# Mutations in a nanobody against bacterial argininosuccinate lyase

The target, a bacterial argininosuccinate lyase or possibly one domain of it: MKTLISAALVLGALAVHSPAQAEDLEFLLYNDSSSDLVEFNISPASSGDWENDLLEGGYLAPGYEIGVDIADGLTTCIYDIRGIFADGSEAEDFGLNLCDLGEYTFTD

The starting nanobody (VHH): QVKLQESGGGLVQPGESLTLSCAVSVRLSDLNIVGWYRQAPGKQREMVASISIGGITDYLDSVKGRFTVSRDNTKNTVKLQMNSLKPEDTAIYYCNAKRKLPGASISYWGQGTQVTVSS

A model of the two together, with the target as the first chain:
């Protein structure tokens, strides 16, 4: 029963590379829920599988934030996100535009 | 949960020195890059100094030669020695740690410590 709240943060990063060069995608992930986030996955929307847990077995406690920088070499903006929480709840957001995203918040 | 806690900030006169310390709740060997950012009022947060797990350092040009970043794996701390402080160094200083993963990196932030250099 976790809700995703997305906020756009305009970052002044400019692409200075060759045509079709992938850009890093940055956003802040904030846990404003009442439960620890114990797994966090991001995968390109074209992928059929979740990629590795970005928390690597750690957790993000309520009231804490981390910065996330995706540098997978792809040119897509469109990703899927999943969070798994210590209370057994799960939140997913499909088709998220990470090129426009500045902040991503889990809530109860 | 990676927790970062800064200490050592304060009010100093121009030309004086301060040492900032950052206590890290995980082994420093689990983090690829650790370092310091700062944010002055009305300005964007900027990288000041970083040190990689392999010992490679990087510095903001305006602090090169005056600031030294170091890590102490036995005390699990990251330090910033700030010498020859100037009023323009006044800012909130944040400890930062990065963990690099295939295709991504994760940044962790401390709460910040104020450094004020009086004019």
């Amino acid at each position: 029963m976790k809700t995703l709240i997305s906020a756009a943060l305009v970052l002044g990063a400019l692409a200075v590379h060759s045509p079709a060069q992938a850009e890093d995608l940055e956003f802040l992930l904030y846990n404003d829920s009442s439960s620890d986030l114990v797994e966090f996955n991001i995968s390109p929307a074209s992928s059929g599988d979740w990629e590795n847990d970005l928390l690597e077995g750690g957790y993000l406690a309520p009231g804490y934030e981390i910065g996330v920088d995706i540098a997978d070499g792809l040119t897509t903006c469109i990703y899927d996100i999943r969070g798994i929480f210590a209370d057994g709840s799960e939140a997913e957001d499909f088709g998220l535009n990470l090129c426009d995203l500045g902040e991503y918040t889990f809530t109860d | 949960q990676v927790k970062l806690q800064e200490s050592g900030g304060g009010l100093v006169q121009p030309g004086e020195s301060l040492t900032l310390s950052c206590a890290v709740s995980v082994r420093l060997s689990d983090l690829n890059i650790v370092g310091w950012y700062r944010q002055a009022p009305g300005k964007q947060r900027e990288m000041v100094a970083s040190i990689s797990i392999g010992g490679i350092t990087d510095y903001l040009d305006s602090v090169k030669g005056r600031f030294t970043v170091s890590r102490d794996n036995t005390k699990n701390t990251v330090k910033l020695q700030m010498n020859s402080l100037k009023p323009e160094d006044t800012a909130i200083y944040y400890c930062n740690a990065k963990r690099k993963l295939p295709g991504a990196s994760i940044s962790y932030w401390g709460q910040g410590t104020q450094v004020t250099v009086s004019s």

The site comprised target strand residues Y64 and I66 to I70, along with loop residues N52 to A61, A71 and D72. In the starting design, the binder's CDR3 ran along this strand, with backbone hydrogen bonds from G103 to target A71 and D72, from S105 to target D69, and from S107 to target G67. Binder L101, I106 and Y108 lay against a hydrophobic patch formed by target L54, I66 and V68, and binder R99 formed a salt bridge with target E56. From the binder's framework, Q1 and K3 reached the area around target Y64.

Residues are numbered sequentially along each chain, not by an antibody scheme. Each design was made from the best one so far, called the template, and compared with it. All structures and outcomes here were computed, so they are plausible predictions that no measurement has confirmed.

## I33->T and K100->L

With I33->T in CDR1 and K100->L in CDR3, the design ranked higher than the starting nanobody. Neither position made a stable contact with the target before or after, so the contacts did not explain the gain. Both mutations were kept, and this design became the template.

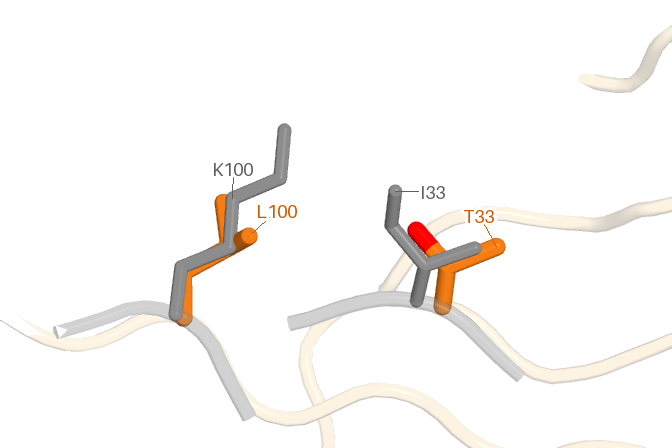
Binder I33->T and K100->L, with old side chains in gray and new ones in orange; target residues, blue in close-ups, are too distant to appear here. Dashes in these pictures mark polar contacts in a single prediction; only those that persist from model to model count as bonds in the text.

## I106->T and S107->I

Computed binding went down with the CDR3 mutations I106->T and S107->I. I106 had rested against target L54, I66 and V68, whereas the smaller, more polar threonine reached only I66. I107 kept the backbone bond to target G67 and added contact with D69, but the pose shifted and binder Q1 left target L60. Poorer coverage of the hydrophobic patch was a likely cause, although the two mutations were not separated.

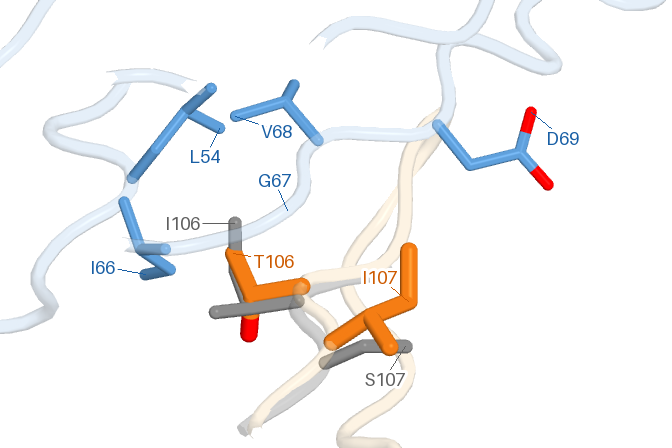
Binder I106->T and S107->I beside target L54, I66, G67, V68 and D69.

## A104->D and S107->G

The design carrying A104->D and S107->G ranked far worse. In the template, A104 touched target I70 and S107 bonded to the backbone of target G67, but the variant could not be placed reliably. Aspartate may have been repelled by this acidic site, and glycine may have loosened the paired strand.

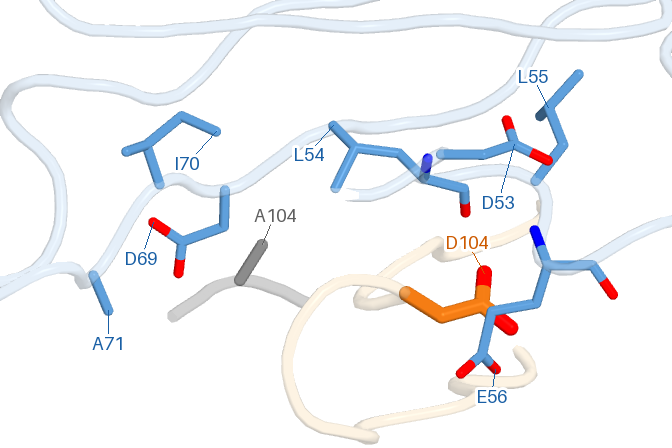
Binder A104->D, overlaid on the template's pose, among target D53 to E56 and D69 to A71.

## G103->P and I106->T

Combining G103->P with I106->T gave a design predicted to bind far worse, and no dependable pose emerged. G103 had made backbone hydrogen bonds with target A71 and D72, which proline, with its restricted geometry and missing amide hydrogen, could have disrupted. Threonine at binder position 106 again offered the target less hydrophobic surface.

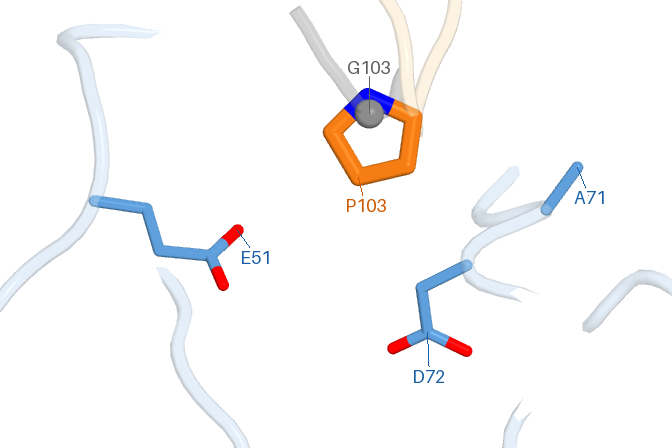
Binder G103->P near target E51, A71 and D72.

## R99->K and Y108->W

The conservative CDR3 mutations R99->K and Y108->W left the ranking about the same. R99 only grazed target E56 in this template, while K99 formed a salt bridge with it. W108 lay on target I66 as the tyrosine had, and binder S107 lost its packing against target G67. Preserving a positive charge and an aromatic ring appeared tolerable, but the template stayed unchanged.

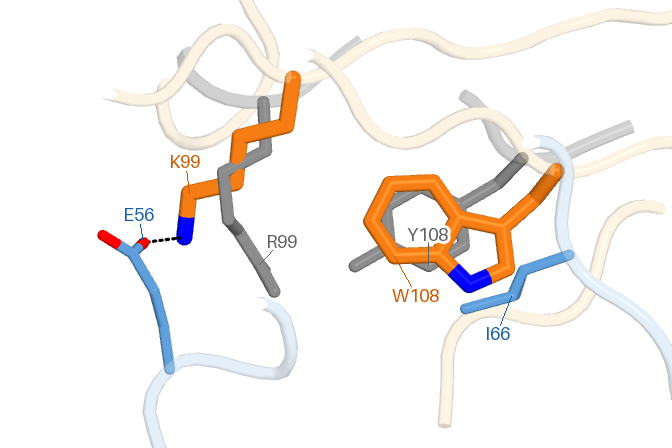
Binder R99->K and Y108->W with target E56 and I66.

## S29->F, I56->S and L101->F

Computed binding went up with S29->F in CDR1, I56->S in CDR2 and L101->F in CDR3. Only position 101 was in steady contact, where leucine had touched target L54 and E56 and phenylalanine touched L54 alone. Binder Q1 lost its packing against target L60, as did binder A104 against target I70. The aromatic ring may have suited the hydrophobic L54, but its share of the gain was not isolated. All three mutations entered the template.

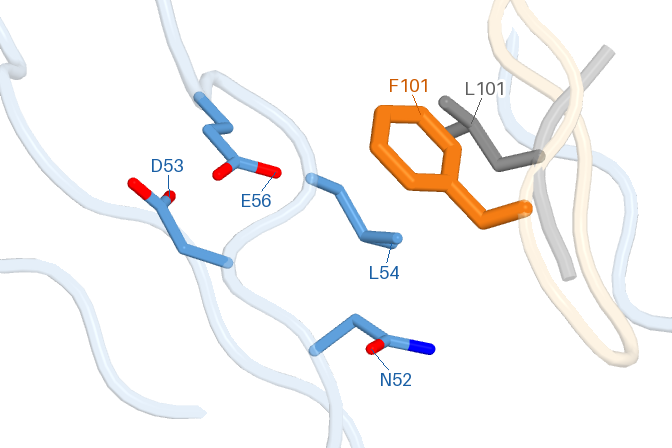
Binder L101->F beside target N52, D53, L54 and E56.

## A104->V and S105->Y

The design with A104->V and S105->Y ranked about level with the template and was not carried forward. Binder A104 now lay against target L54, and valine did the same. Y105 retained the backbone bond to target D69 and also leaned on that residue, so there seemed to be room for these larger side chains but no net benefit.

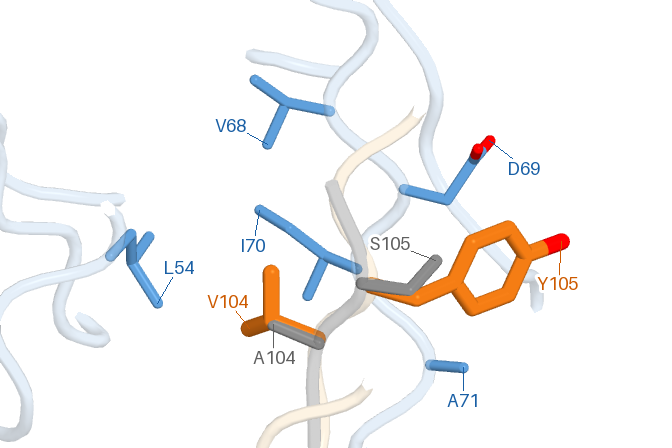
Binder A104->V and S105->Y with target L54 and V68 to A71.

## N32->D and V34->L

A nanobody with the CDR1 mutations N32->D and V34->L was predicted to bind better and became the template. Neither the old nor the new residues engaged the target consistently. An indirect effect on loop shape was possible, but the contacts gave no explanation.

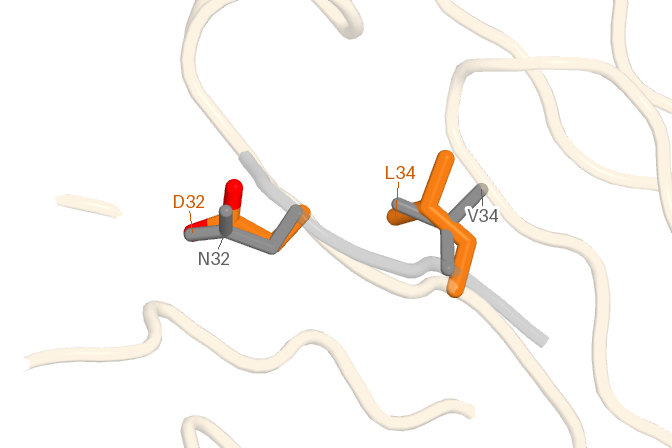
Binder N32->D and V34->L, with no target residue near enough to be drawn.

## S105->N and Y108->V

Together, S105->N and Y108->V ranked far lower. N105 preserved the backbone bond to target D69, but V108 scarcely reached target I66, which the tyrosine had covered. New contacts from binder L28 to target G58 and from binder F101 to target N52 did not compensate. Loss of the ring at 108 was a plausible cause, consistent with the earlier tolerance of tryptophan.

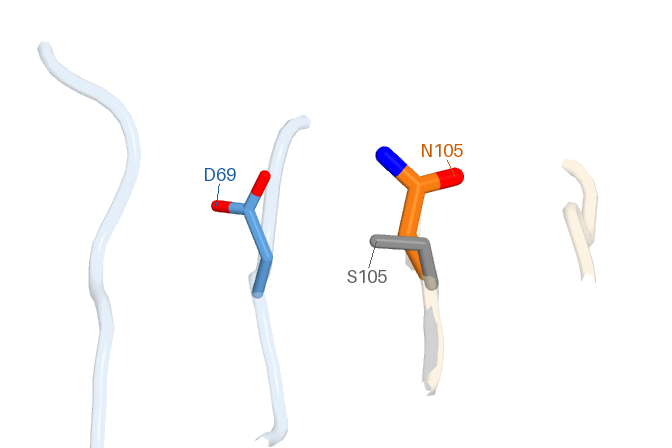
Binder S105->N next to target D69.

## S105->G and S107->Q

The pair S105->G and S107->Q ranked worse. The backbone bonds to target D69 and G67 survived, and Q107 added both a hydrogen bond and packing with target D69. These contacts did not account for the decline, though glycine may have made the binder's strand more flexible.

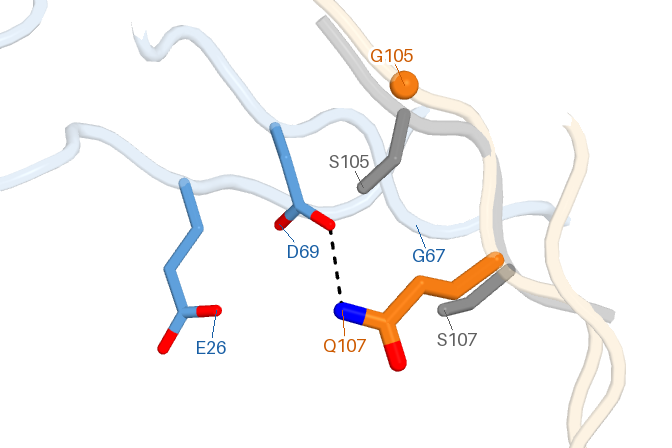
Binder S105->G and S107->Q with target E26, G67 and D69.

## F101->Y, S105->F and S107->T

Computed binding went down sharply with F101->Y, S105->F and S107->T. Y101 stayed against target L54 and gained a hydrogen bond to its backbone. F105 and T107 kept their backbone bonds and added packing against target D69 and G67, respectively. Binder R99, however, lost its hydrogen bond to the backbone of target E56. The new hydroxyl may have disturbed the fit against that loop, but no single mutation could be blamed.

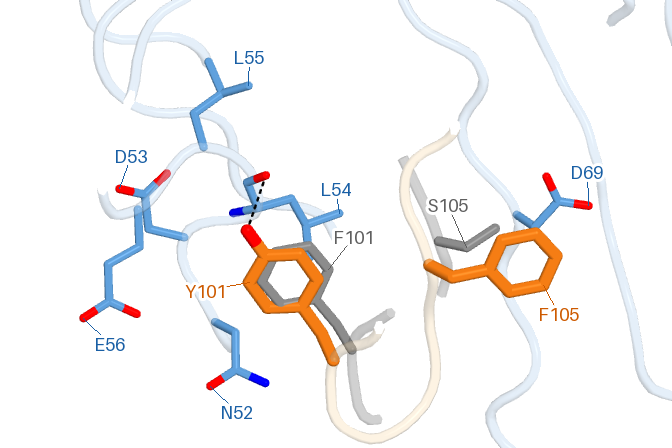
Binder F101->Y and S105->F beside target N52 to E56 and D69.

## I106->L and S107->Y

The design bearing I106->L and S107->Y was predicted to bind far worse. Leucine met target L54, I66 and V68 just as isoleucine had, and Y107 kept the backbone bond to target G67 while settling against G67 and D69. No lost contact explained the result. The β-branched isoleucine may have suited the strand better, or tyrosine may have been too bulky at 107.

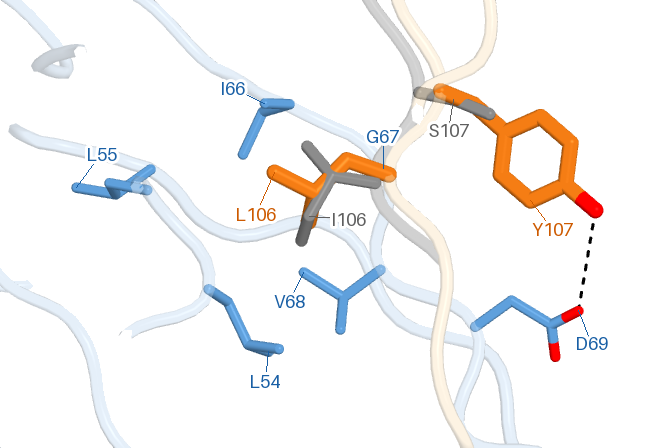
Binder I106->L and S107->Y among target L54, L55 and I66 to D69.

## S105->L and S107->I

With S105->L and S107->I, the design ranked lower. Each new residue kept the serine's backbone bond and packed against the same partner, target D69 for L105 and target G67 for I107. An aspartate and a glycine probably offered these aliphatic side chains little hydrophobic surface, although the contacts showed no clear penalty.

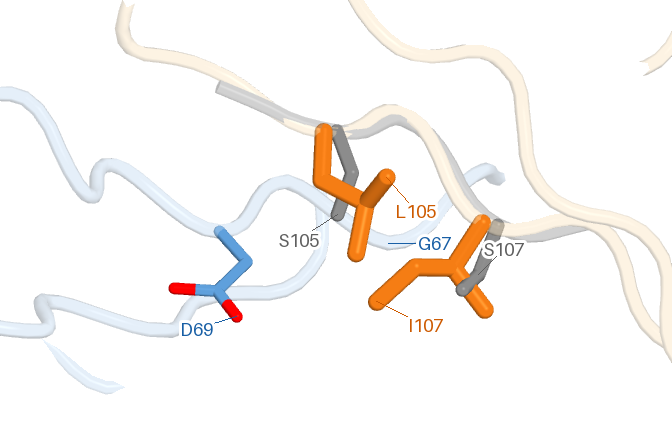
Binder S105->L and S107->I with target G67 and D69.

## I106->D and S107->L

The combination of I106->D and S107->L ranked far worse, and its placement on the target was too uncertain to assign contacts. In the template, I106 sat among target L54, I66 and V68, and S107 paired with target G67. Keeping that pose would probably have buried a charge in the hydrophobic patch, stripping it of water without supplying a polar partner.

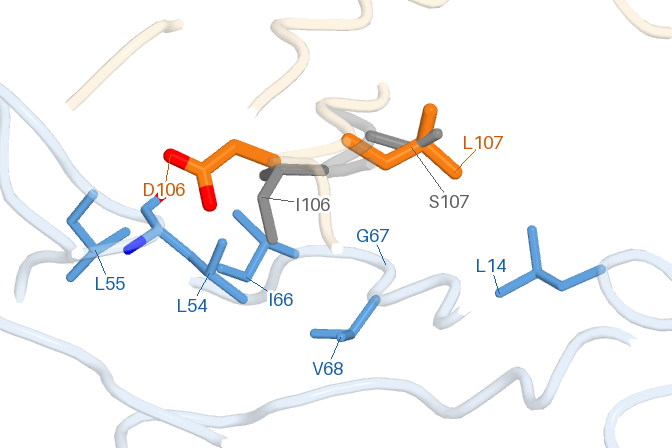
Binder I106->D and S107->L, overlaid on the template's pose, with target L14, L54, L55 and I66 to V68.

## A104->G and S105->G

Computed binding went far down with A104->G and S105->G. A104 had packed against target L54, whereas G104 only brushed target D69, I70 and A71. G105 kept its backbone bond to target D69, and binder R99 gained a hydrogen bond to the backbone of target L55. Together with binder G103, the mutations made a run of glycines that was probably costly to hold in the bound shape.

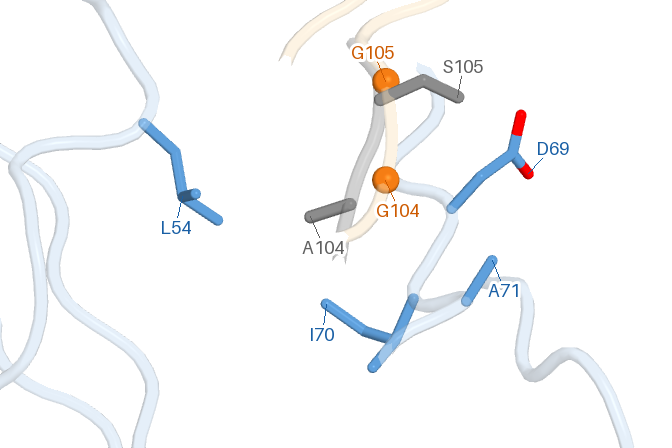
Binder A104->G and S105->G near target L54, D69, I70 and A71.

## D30->S and L31->I

The CDR1 mutations D30->S and L31->I ranked better and joined the template. Neither position had a lasting contact with the target in either design, but the neighbouring binder residues L28 and F29 now rested against target G57. The mutations may therefore have helped by repositioning CDR1. Removing a negative charge might also have suited the acidic target, though an earlier improvement had added one at position 32.

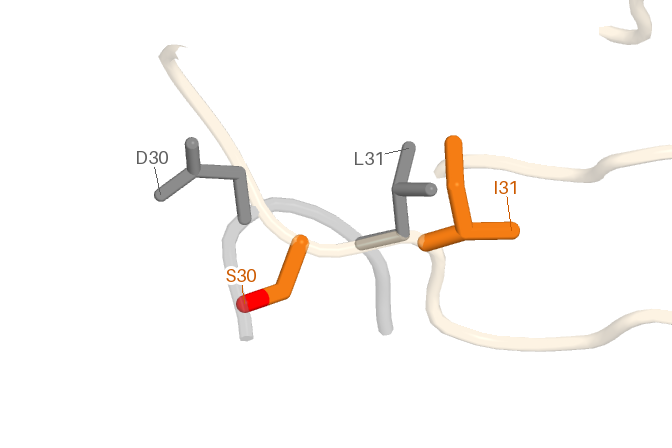
Binder D30->S and L31->I, with no target residue within drawing range.

## F101->Y, A104->L and S105->F

A design combining F101->Y, A104->L and S105->F was predicted to bind much worse. Positions 101 and 104 both remained against target L54, and Y101 again bonded to its backbone. F105 kept the backbone bond to target D69 and added packing there, while binder Q1 lost its backbone hydrogen bond to target Y59. Both designs containing Y101 and F105 thus lost a hydrogen bond elsewhere, which suggested a strained fit without showing which residue caused it.

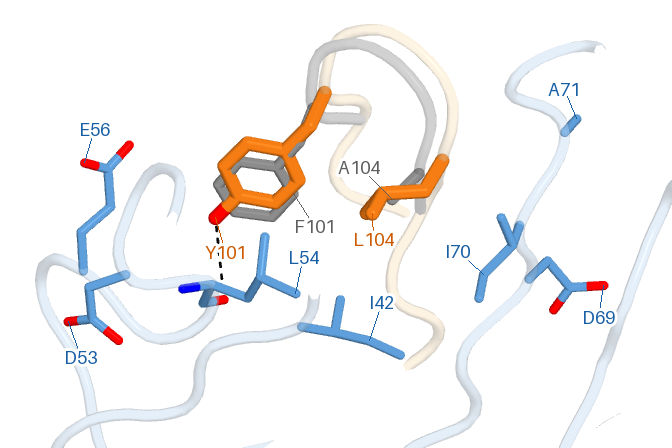
Binder F101->Y and A104->L among target I42, D53, L54, E56 and D69 to A71.

## F101->L and P102->A

The design with F101->L and P102->A ranked far lower. Leucine still met target L54, but A102 lacked the proline's faint contact with target N52. Binder A104 moved from target L54 to I70, and binder S107 regained packing against target G67. Proline may have been holding CDR3 in shape, although its removal could not be separated from the loss of the phenylalanine ring.

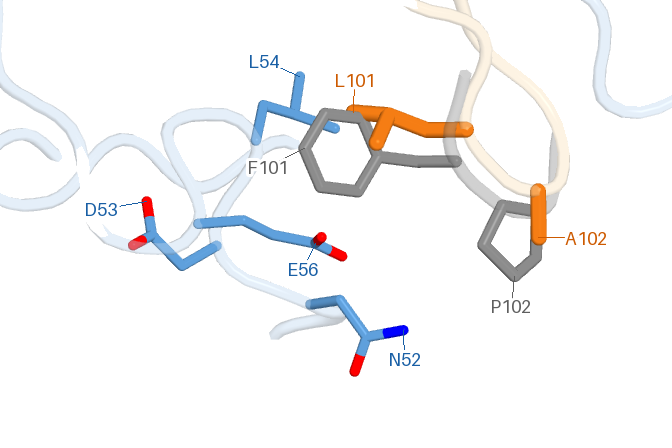
Binder F101->L and P102->A beside target N52, D53, L54 and E56.

## The final design

The best design overall was the template produced by D30->S and L31->I: QVKLQESGGGLVQPGESLTLSCAVSVRLFSIDTLGWYRQAPGKQREMVASISIGGSTDYLDSVKGRFTVSRDNTKNTVKLQMNSLKPEDTAIYYCNAKRLFPGASISYWGQGTQVTVSS

It carried S29->F, D30->S, L31->I, N32->D, I33->T, V34->L, I56->S, K100->L and L101->F. It ranked far better than the starting nanobody, and its interface was predicted with confidence. Most of these mutations lay in CDR1, and only F29 and F101 among them touched the target steadily.

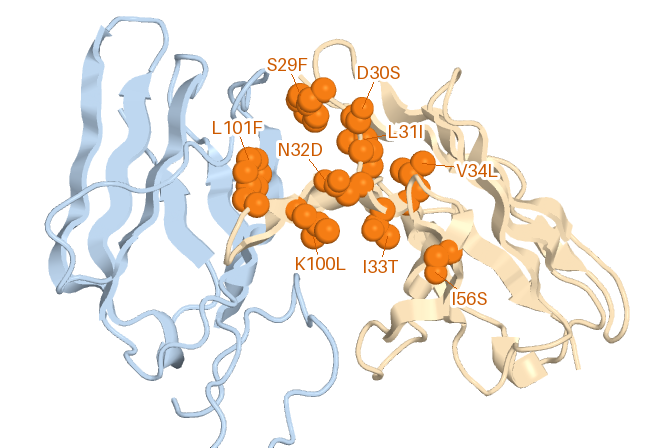
The whole final complex, with the target in pale blue, the binder in pale orange and the side chains that differ from the start as orange spheres.

## What the predictions favored

The predictions favored a CDR3 paired backbone to backbone with the target, through binder G103, S105 and S107 and target A71, D72, D69 and G67. Hydrophobic side chains covered the adjoining patch: binder I106 on target L54, I66 and V68, binder F101 and a small residue at 104 (alanine or valine) on target L54, and an aromatic residue at 108 (tyrosine or tryptophan) on target I66. Around this core, the binder placed arginine or lysine at 99 near target E56, Q1 against target Y59 to A61 and Y64, K3 against target Y64, and L28 and F29 against target G57.

Because mutations always came in groups, the cautions are inferences. The predictions disfavored replacing binder I106, even with leucine, as well as shrinking 108 to valine, putting aspartate at 104, adding glycines from 104 to 107, changing P102 or G103, and combining Y101 with F105. Every design that replaced S107 ranked lower, and larger residues at 105 and 107 often added contacts without improving predicted binding. The favored binder kept P102 to Y108 intact and varied the surrounding positions, chiefly in CDR1.